Target, a bacterial DUF4440 domain-containing protein: MPHPTSPALTERDTEFCLNAASRTLERWAIAVSRGEKETLLSLYAEDAILVPTVANDVRDTRHERQRYFDSFLANEALTCELGDYSRRVSRKLGTVVVGGHYVFSYLLKGETVTIPARFLFTFEEIQGEWKITGHHSSQLA

Starting binder, a nanobody (VHH): QLQLVESGGGLVQAGGSMRLSCAASRNINKFLLGWHRQAPGKQRELVAKIGLLVPHYADSVKGRFTISRDNTKNTVYLQMNSLKVEDTAVYYCAAIGFRPAQQYWGQGTQVTVSS

Backbone model:
Amino acid sequence: MPHPTSPALTERDTEFCLNAASRTLERWAIAVSRGEKETLLSLYAEDAILVPTVANDVRDTRHERQRYFDSFLANEALTCELGDYSRRVSRKLGTVVVGGHYVFSYLLKGETVTIPARFLFTFEEIQGEWKITGHHSSQLA
Amino acid sequence: QLQLVESGGGLVQAGGSMRLSCAASRNINKFLLGWHRQAPGKQRELVAKIGLLVPHYADSVKGRFTISRDNTKNTVYLQMNSLKVEDTAVYYCAAIGFRPAQQYWGQGTQVTVSS
């Protein structure tokens, strides 16, 4: 007898999921650039894993992510610009991975500091909203 | 390699308006764009910058200046209203890319605000 298979995304559902994940990523970059900490934290799933550029610790609770962003968002005139990125959907699991580049810019005593970096984000739909479930960032050498 | 050329500067009376343009030699949609200025004897300072359509302004120009970009024309603009004598400076266009050492500057355009 046939074994059951997991539901897979249709091609239309695939495009919807890819676009939904991209919108959450864009909201993330905007929230960083506006210093909107509560909005930023709300884009992460409760159990999301953040592995940030400038700290050695993994941030896998909302409290630890909040501590990281308290420091990061304190940078004067911080902005984020998204570069090129690639997207993939797991048709079987309904998850999206996005990988690419972004650049952060902020002021230190009137001088512009730039931090070009690479990212990998994972997304899934949780209670009707597309949330970040994983986020790794590494600074370019 | 990205070349930036500013235009639109000149002499204007206090209270007046002026629009600066910065033409880029190639596609700017992957750059963080900005305007800086340097008055005589002063350090260069940020005036405005724009990323994902979320602009940021120096406190001294908030409400008076507007930065915008037109990616189809590879141009960034600075609309300057309610100009003050202290806005007198050379204005520079800047672009920051996504790789180390990708920071490009124009040669500047003079803005002089007379009382």

The site lay mainly on target strands carrying Thr79 to Asp84, His101 to Leu107, and Thr112 to Pro116. It also included Ala29, Ile30, Ser33 and Arg34 on a helix, and Ala77 and Leu140 in loops. Numbering is sequential along each chain and follows no antibody scheme. All structures and outcomes were computed, and remain plausible but untested predictions.

## Mutant 1: Lys49→Gly + Phe98→Tyr

Binder Lys49, in CDR2, hydrogen-bonded to target Ala77 and Ser105, while Phe98, in CDR3, covered target Glu81 to Gly83 and His101 to Val103. With Lys49→Gly + Phe98→Tyr, the binder was predicted to grip far worse than the starting design, which remained the current lead. No reliable binding arrangement emerged. Losing the lysine's bonds was a plausible cause, but the two swaps could not be separated.

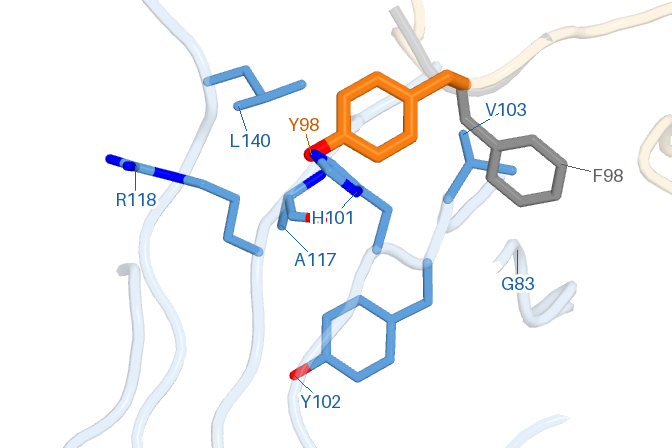
Phe98→Tyr is overlaid on the earlier pose (old side chain gray, new orange), with target residues including His101, Tyr102 and Val103 in blue. Throughout, dashed lines are the polar contacts of just the one model drawn; some don't hold up in repeat predictions, and the text doesn't count them.

## Mutant 2: Leu52→Asn

Leu52 in CDR2 touched target Ala29 and Leu82, and its backbone bonded to Glu81. The predicted outcome for Leu52→Asn was a gain, making it the current lead. Asparagine gave up the nonpolar contacts but added a hydrogen bond to target Glu81, and binder Lys49 gained one to target Thr79. These bonds probably outweighed the lost packing.

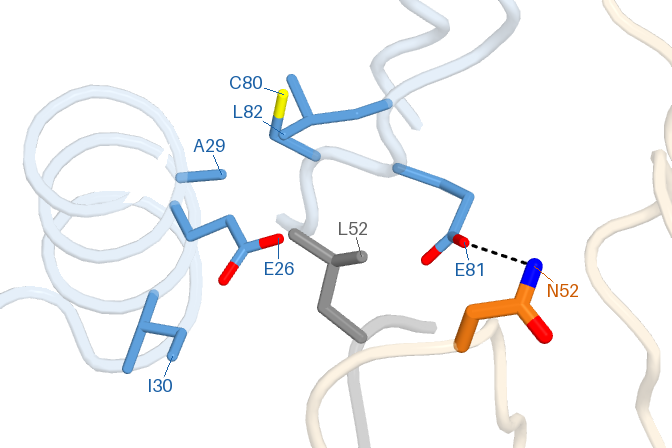
Leu52→Asn is shown with target Ala29, Glu81 and Leu82.

## Mutant 3: Ile96→Thr

Ile96 in CDR3 rested against target Thr114. For Ile96→Thr, the model expected binding to hold, and the swap was not kept. Threonine only grazed target Thr112 and Thr114, but new contacts from binder Arg99 to target Pro116 and Leu140 may have compensated.

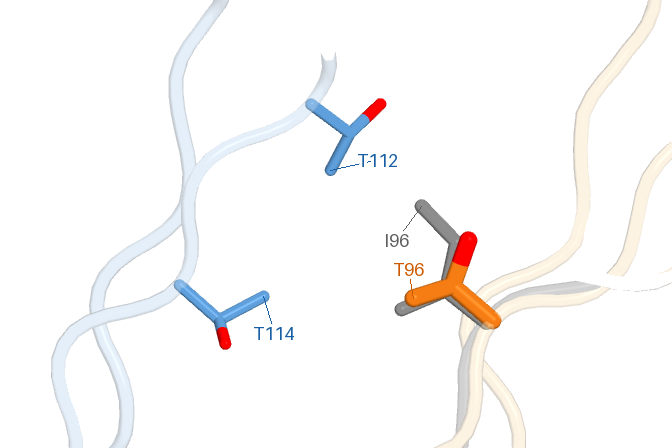
Ile96→Thr is shown by target Thr112 and Thr114, with the old binder overlaid on the new pose.

## Mutant 4: Gly51→Ala

Gly51 in CDR2 lay just within reach of target Glu81. With Gly51→Ala, predicted affinity fell, so glycine stayed. Alanine contacted target Thr79 and Glu81, while binder Lys30 lost its salt bridge to target Asp84. Even a methyl group here may have shifted the binder on the strand.

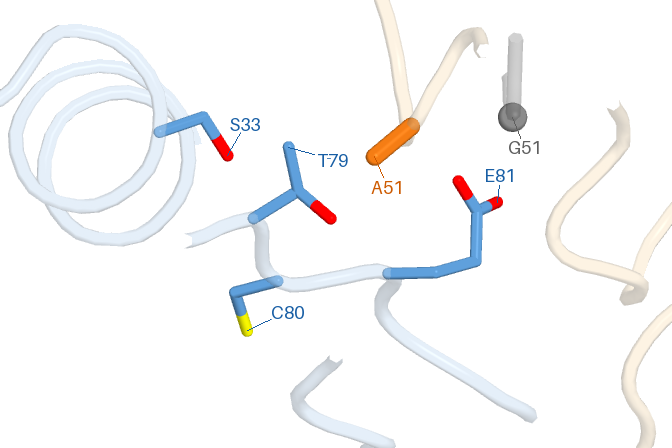
Gly51→Ala is shown with target Thr79, Cys80 and Glu81.

## Mutant 5: His56→Trp

His56 in CDR2 lay against target Ala77 and Thr79. With His56→Trp, modelled binding improved, and this mutant became the current lead. Tryptophan touched the same residues, so its larger ring system probably covered that patch more fully.

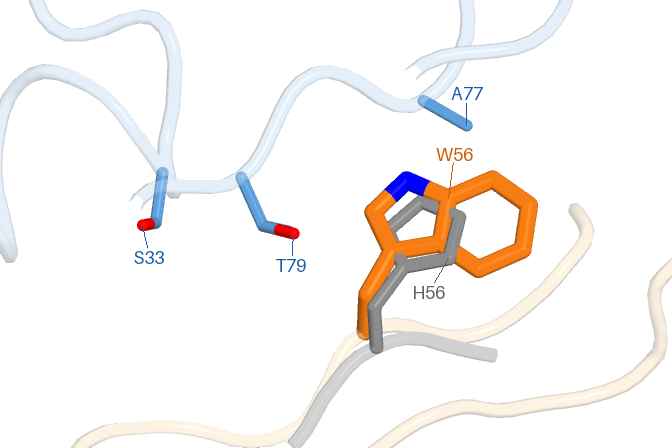
His56→Trp is shown with target Ser33, Ala77 and Thr79.

## Mutant 6: Trp56→Lys

Binder Trp56 now covered target Ala77 and Thr79. With Trp56→Lys, the binder was predicted to grip far worse, and tryptophan was retained. The model could not place the mutant reliably. A flexible, charged chain was presumably a poor substitute for a flat ring on this uncharged patch.

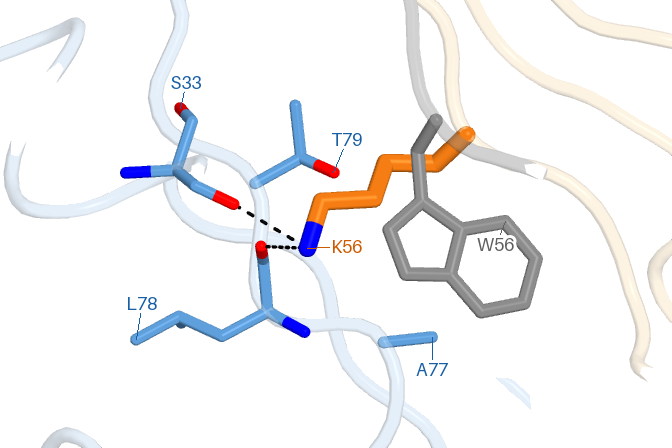
Trp56→Lys is shown with target Ala77, Leu78 and Thr79.

## Mutant 7: Asn52→His + Leu53→Val

In CDR2, Asn52 bonded to target Glu81, and Leu53 touched target Ile30 and Leu82. The computed outcome for Asn52→His + Leu53→Val was a loss against the current lead, and neither swap was kept. Histidine preserved the bonds, but valine no longer reached target Leu82, and binder Trp56 lost contact with target Thr79. Reduced packing may explain the loss, though neither swap was tested alone.

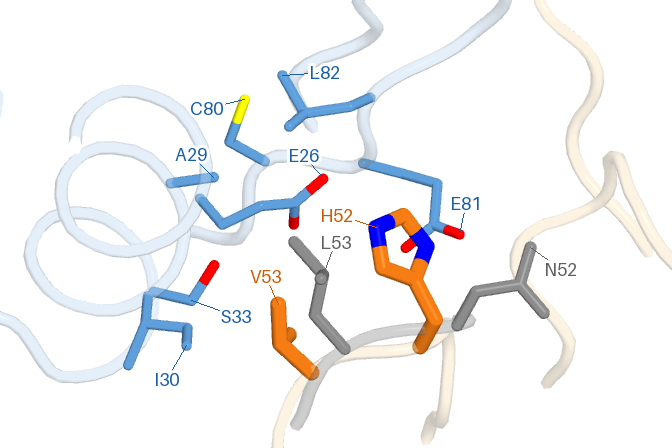
Asn52→His + Leu53→Val is shown with target Ile30, Glu81 and Leu82.

## Mutant 8: Gly51→Arg + Pro100→Leu

Binder Gly51 grazed target Glu81, and Pro100 in CDR3 rested on target Pro116 and Leu140. For Gly51→Arg + Pro100→Leu, the model expected binding to fall sharply, and both were dropped. No dependable complex emerged. Given the alanine result, crowding by arginine seemed likely, although leucine may have contributed.

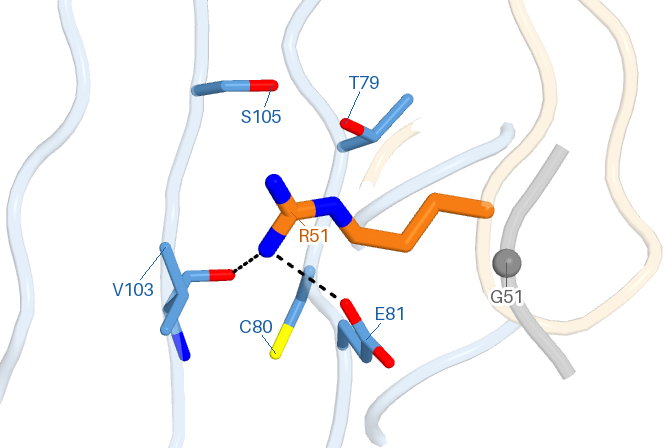
Gly51→Arg is shown with target Thr79, Glu81, Val103 and Ser105.

## Mutant 9: Lys49→Asp

Binder Lys49 bonded to the target backbone at Ala77 and Ser105, and to the Thr79 and Ser105 side chains. With Lys49→Asp, predicted affinity fell steeply, so lysine stayed. The mutant had no trustworthy placement. Short, negatively charged aspartate probably could not replace a long hydrogen-bond donor among these oxygen atoms.

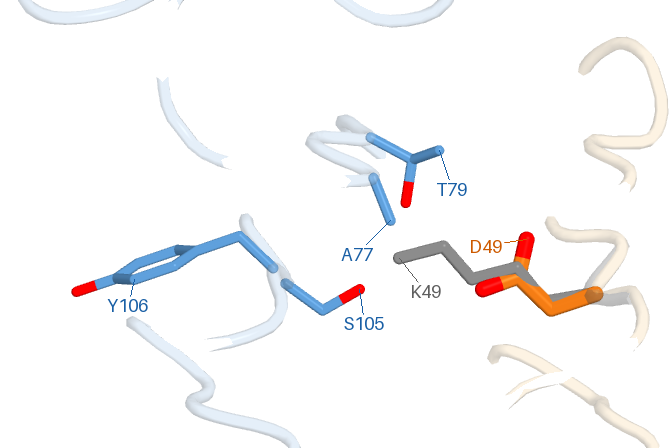
Lys49→Asp is overlaid on the earlier pose beside target Ala77, Thr79 and Ser105.

## Mutant 10: Pro100→Thr

Binder Pro100 contacted target Pro116 and Leu140. With Pro100→Thr, predicted binding improved, and the mutant became the current lead. Threonine made no persistent target contact, so its contacts did not explain the gain. Removing proline's backbone constraint may have let CDR3 settle differently.

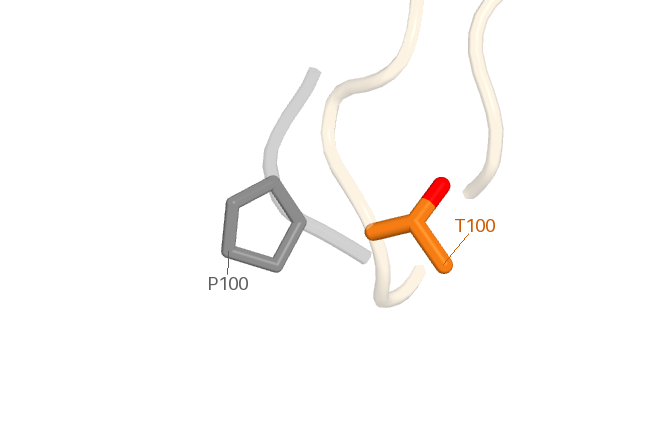
Pro100→Thr is shown with the old binder overlaid on the new pose and no target residue near enough to draw.

## Mutant 11: Lys49→Tyr

Binder Lys49 still bonded to target Ala77, Thr79 and Ser105. With Lys49→Tyr, the modelled grip was far worse, and the swap was discarded. The binder's position became uncertain. Tyrosine offered length, but its bulky ring and lone hydroxyl probably could not reproduce the bonds of lysine's ammonium group.

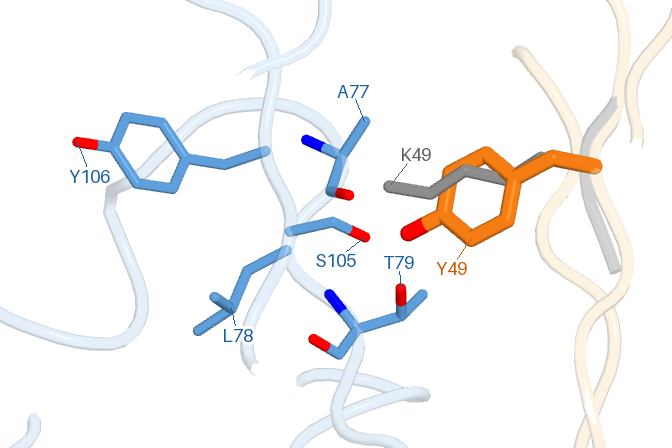
Lys49→Tyr is overlaid on the earlier pose beside target Ala77, Thr79 and Ser105.

## Mutant 12: Leu32→Ile + Phe98→Met

Leu32 in CDR1 brushed target Ser105 and Thr112, while binder Phe98 by now touched target Glu81 and Val103. The predicted outcome for Leu32→Ile + Phe98→Met was a gain, and both entered the current lead. Isoleucine reached target Glu81, and methionine kept phenylalanine's partners. Binder Gly51 gained a backbone bond to target Glu81, and binder Ala101 met target Thr114. The pair may have seated the loops more closely, but neither swap could be credited alone.

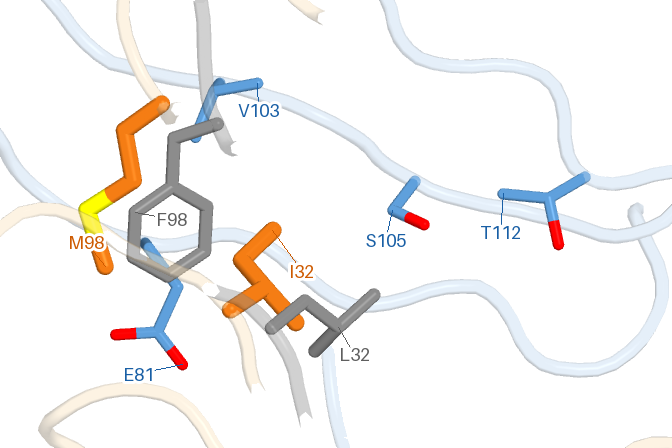
Leu32→Ile + Phe98→Met is shown with target Glu81, Val103, Ser105 and Thr112.

## Mutant 13: Ala101→Thr

Ala101 in CDR3 sat against target Thr114 and Pro116. For Ala101→Thr, binding was expected to hold, and alanine was retained. Threonine only skimmed target Thr114, suggesting that the original contacts contributed little.

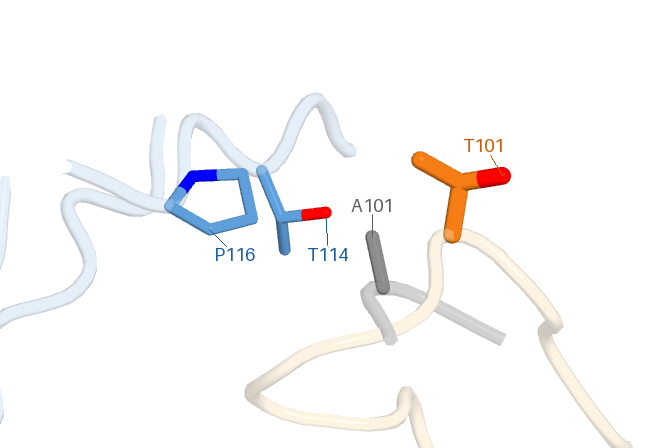
Ala101→Thr is shown with target Thr114 and Pro116.

## Mutant 14: Ile96→Lys

Binder Ile96 now touched target Thr112 and Thr114. With Ile96→Lys, predicted affinity stayed about where it was, leaving the current lead unchanged. Lysine kept both contacts, probably through its hydrocarbon stem. Target Thr114 gained a bond from the backbone of binder Gly97 but lost contact with binder Ala101, perhaps an even trade.

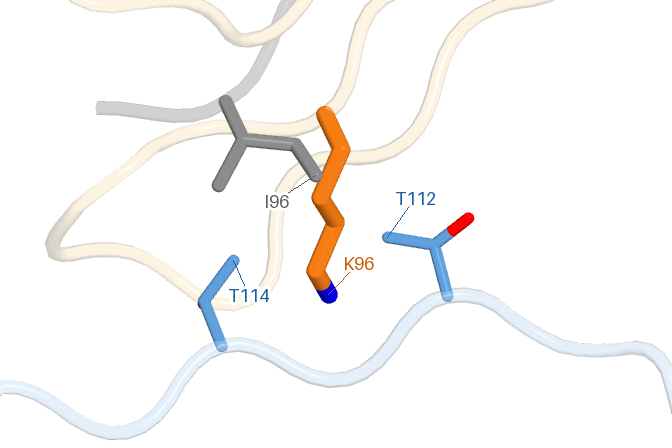
Ile96→Lys is shown with target Thr112 and Thr114.

## Mutant 15: Gly51→Leu

The backbone of binder Gly51 bonded to target Glu81. With Gly51→Leu, modelled binding weakened greatly, so glycine stayed. Leucine pressed against target Glu81, which lost its bonds to the binder backbone at positions 51 and 53. Binder Val54 and Trp56 also parted from target Arg34 and Thr79, respectively. The added bulk probably wedged CDR2 away.

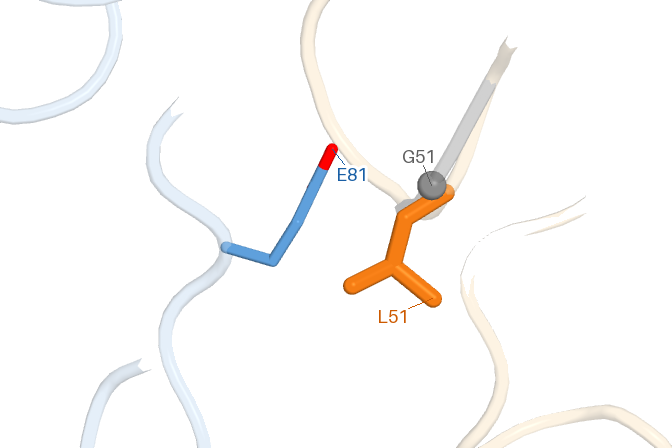
Gly51→Leu is shown with target Glu81.

## Mutant 16: Val54→Ile

Val54 in CDR2 met Ile30 and Arg34 on the target helix. With Val54→Ile, the binder was predicted to grip about the same, and valine was kept. Isoleucine added a contact with target Ser33, suggesting room for extra bulk but little reward.

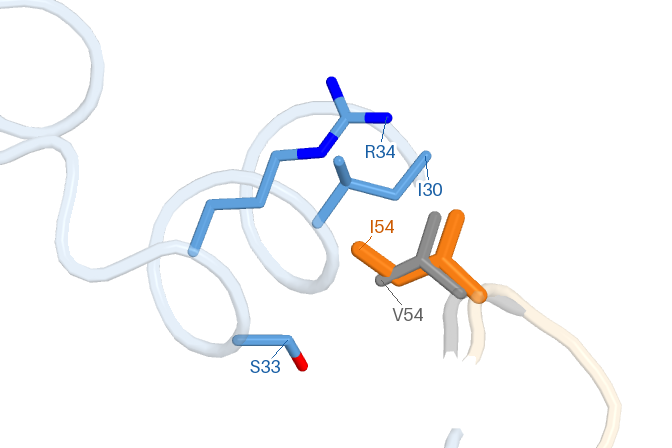
Val54→Ile is shown with target Ile30, Ser33 and Arg34.

## Mutant 17: Arg99→Gln

Arg99 in CDR3 leaned on target His101. The computed outcome for Arg99→Gln was a wash, and it was not adopted. Glutamine only brushed target Pro116, so arginine's charge and contact both appeared dispensable.

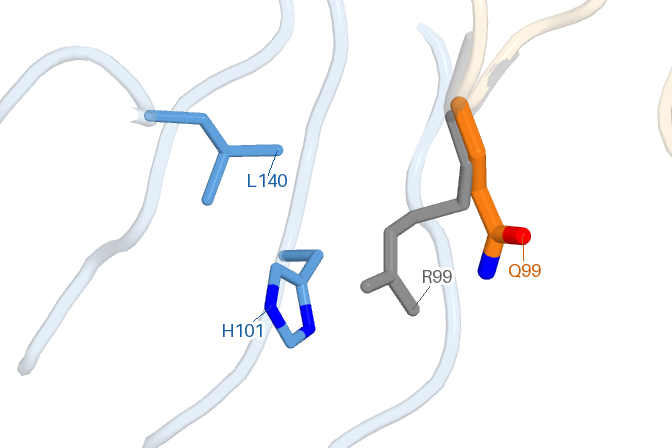
Arg99→Gln is shown with target His101 and Leu140.

## Final design and site preferences

The best design carried Leu32→Ile + Leu52→Asn + His56→Trp + Phe98→Met + Pro100→Thr. It was predicted to bind far better than the start, with a confidently modelled interface.

Final binder: QLQLVESGGGLVQAGGSMRLSCAASRNINKFILGWHRQAPGKQRELVAKIGNLVPWYADSVKGRFTISRDNTKNTVYLQMNSLKVEDTAVYYCAAIGMRTAQQYWGQGTQVTVSS

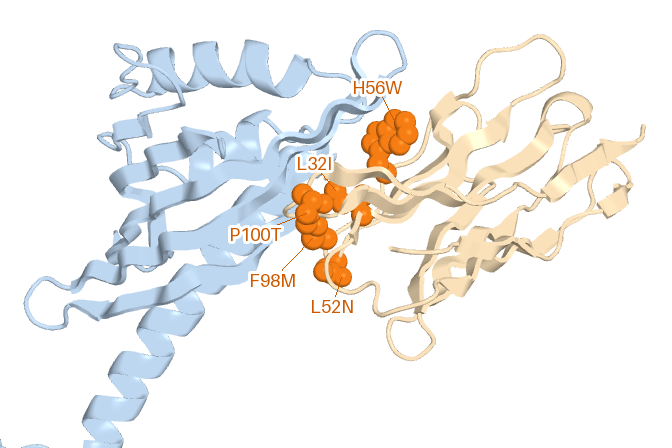
The final complex shows the target in pale blue, the binder in pale orange and the side chains that differ from the start as orange spheres.

The predictions favored an interface carried by CDR2, with the backbone of binder residues 51 to 53 hydrogen-bonded to target Glu81. They preferred lysine at binder position 49 for bonding to target Ala77, Thr79 and Ser105, glycine at 51 for close approach, and polar asparagine over leucine at 52. A large aromatic ring did best at 56, while nonpolar Leu53 and Val54 covered target Leu82 and the helix.

Elsewhere on the binder, the predictions favored Ile32 and Met98 as a pair, and threonine over proline at 100. Positions 96, 99 and 101 tolerated the polar swaps tested, without benefit. The changes to avoid were replacing Lys49, adding a side chain at 51, and exchanging the ring at 56 for lysine.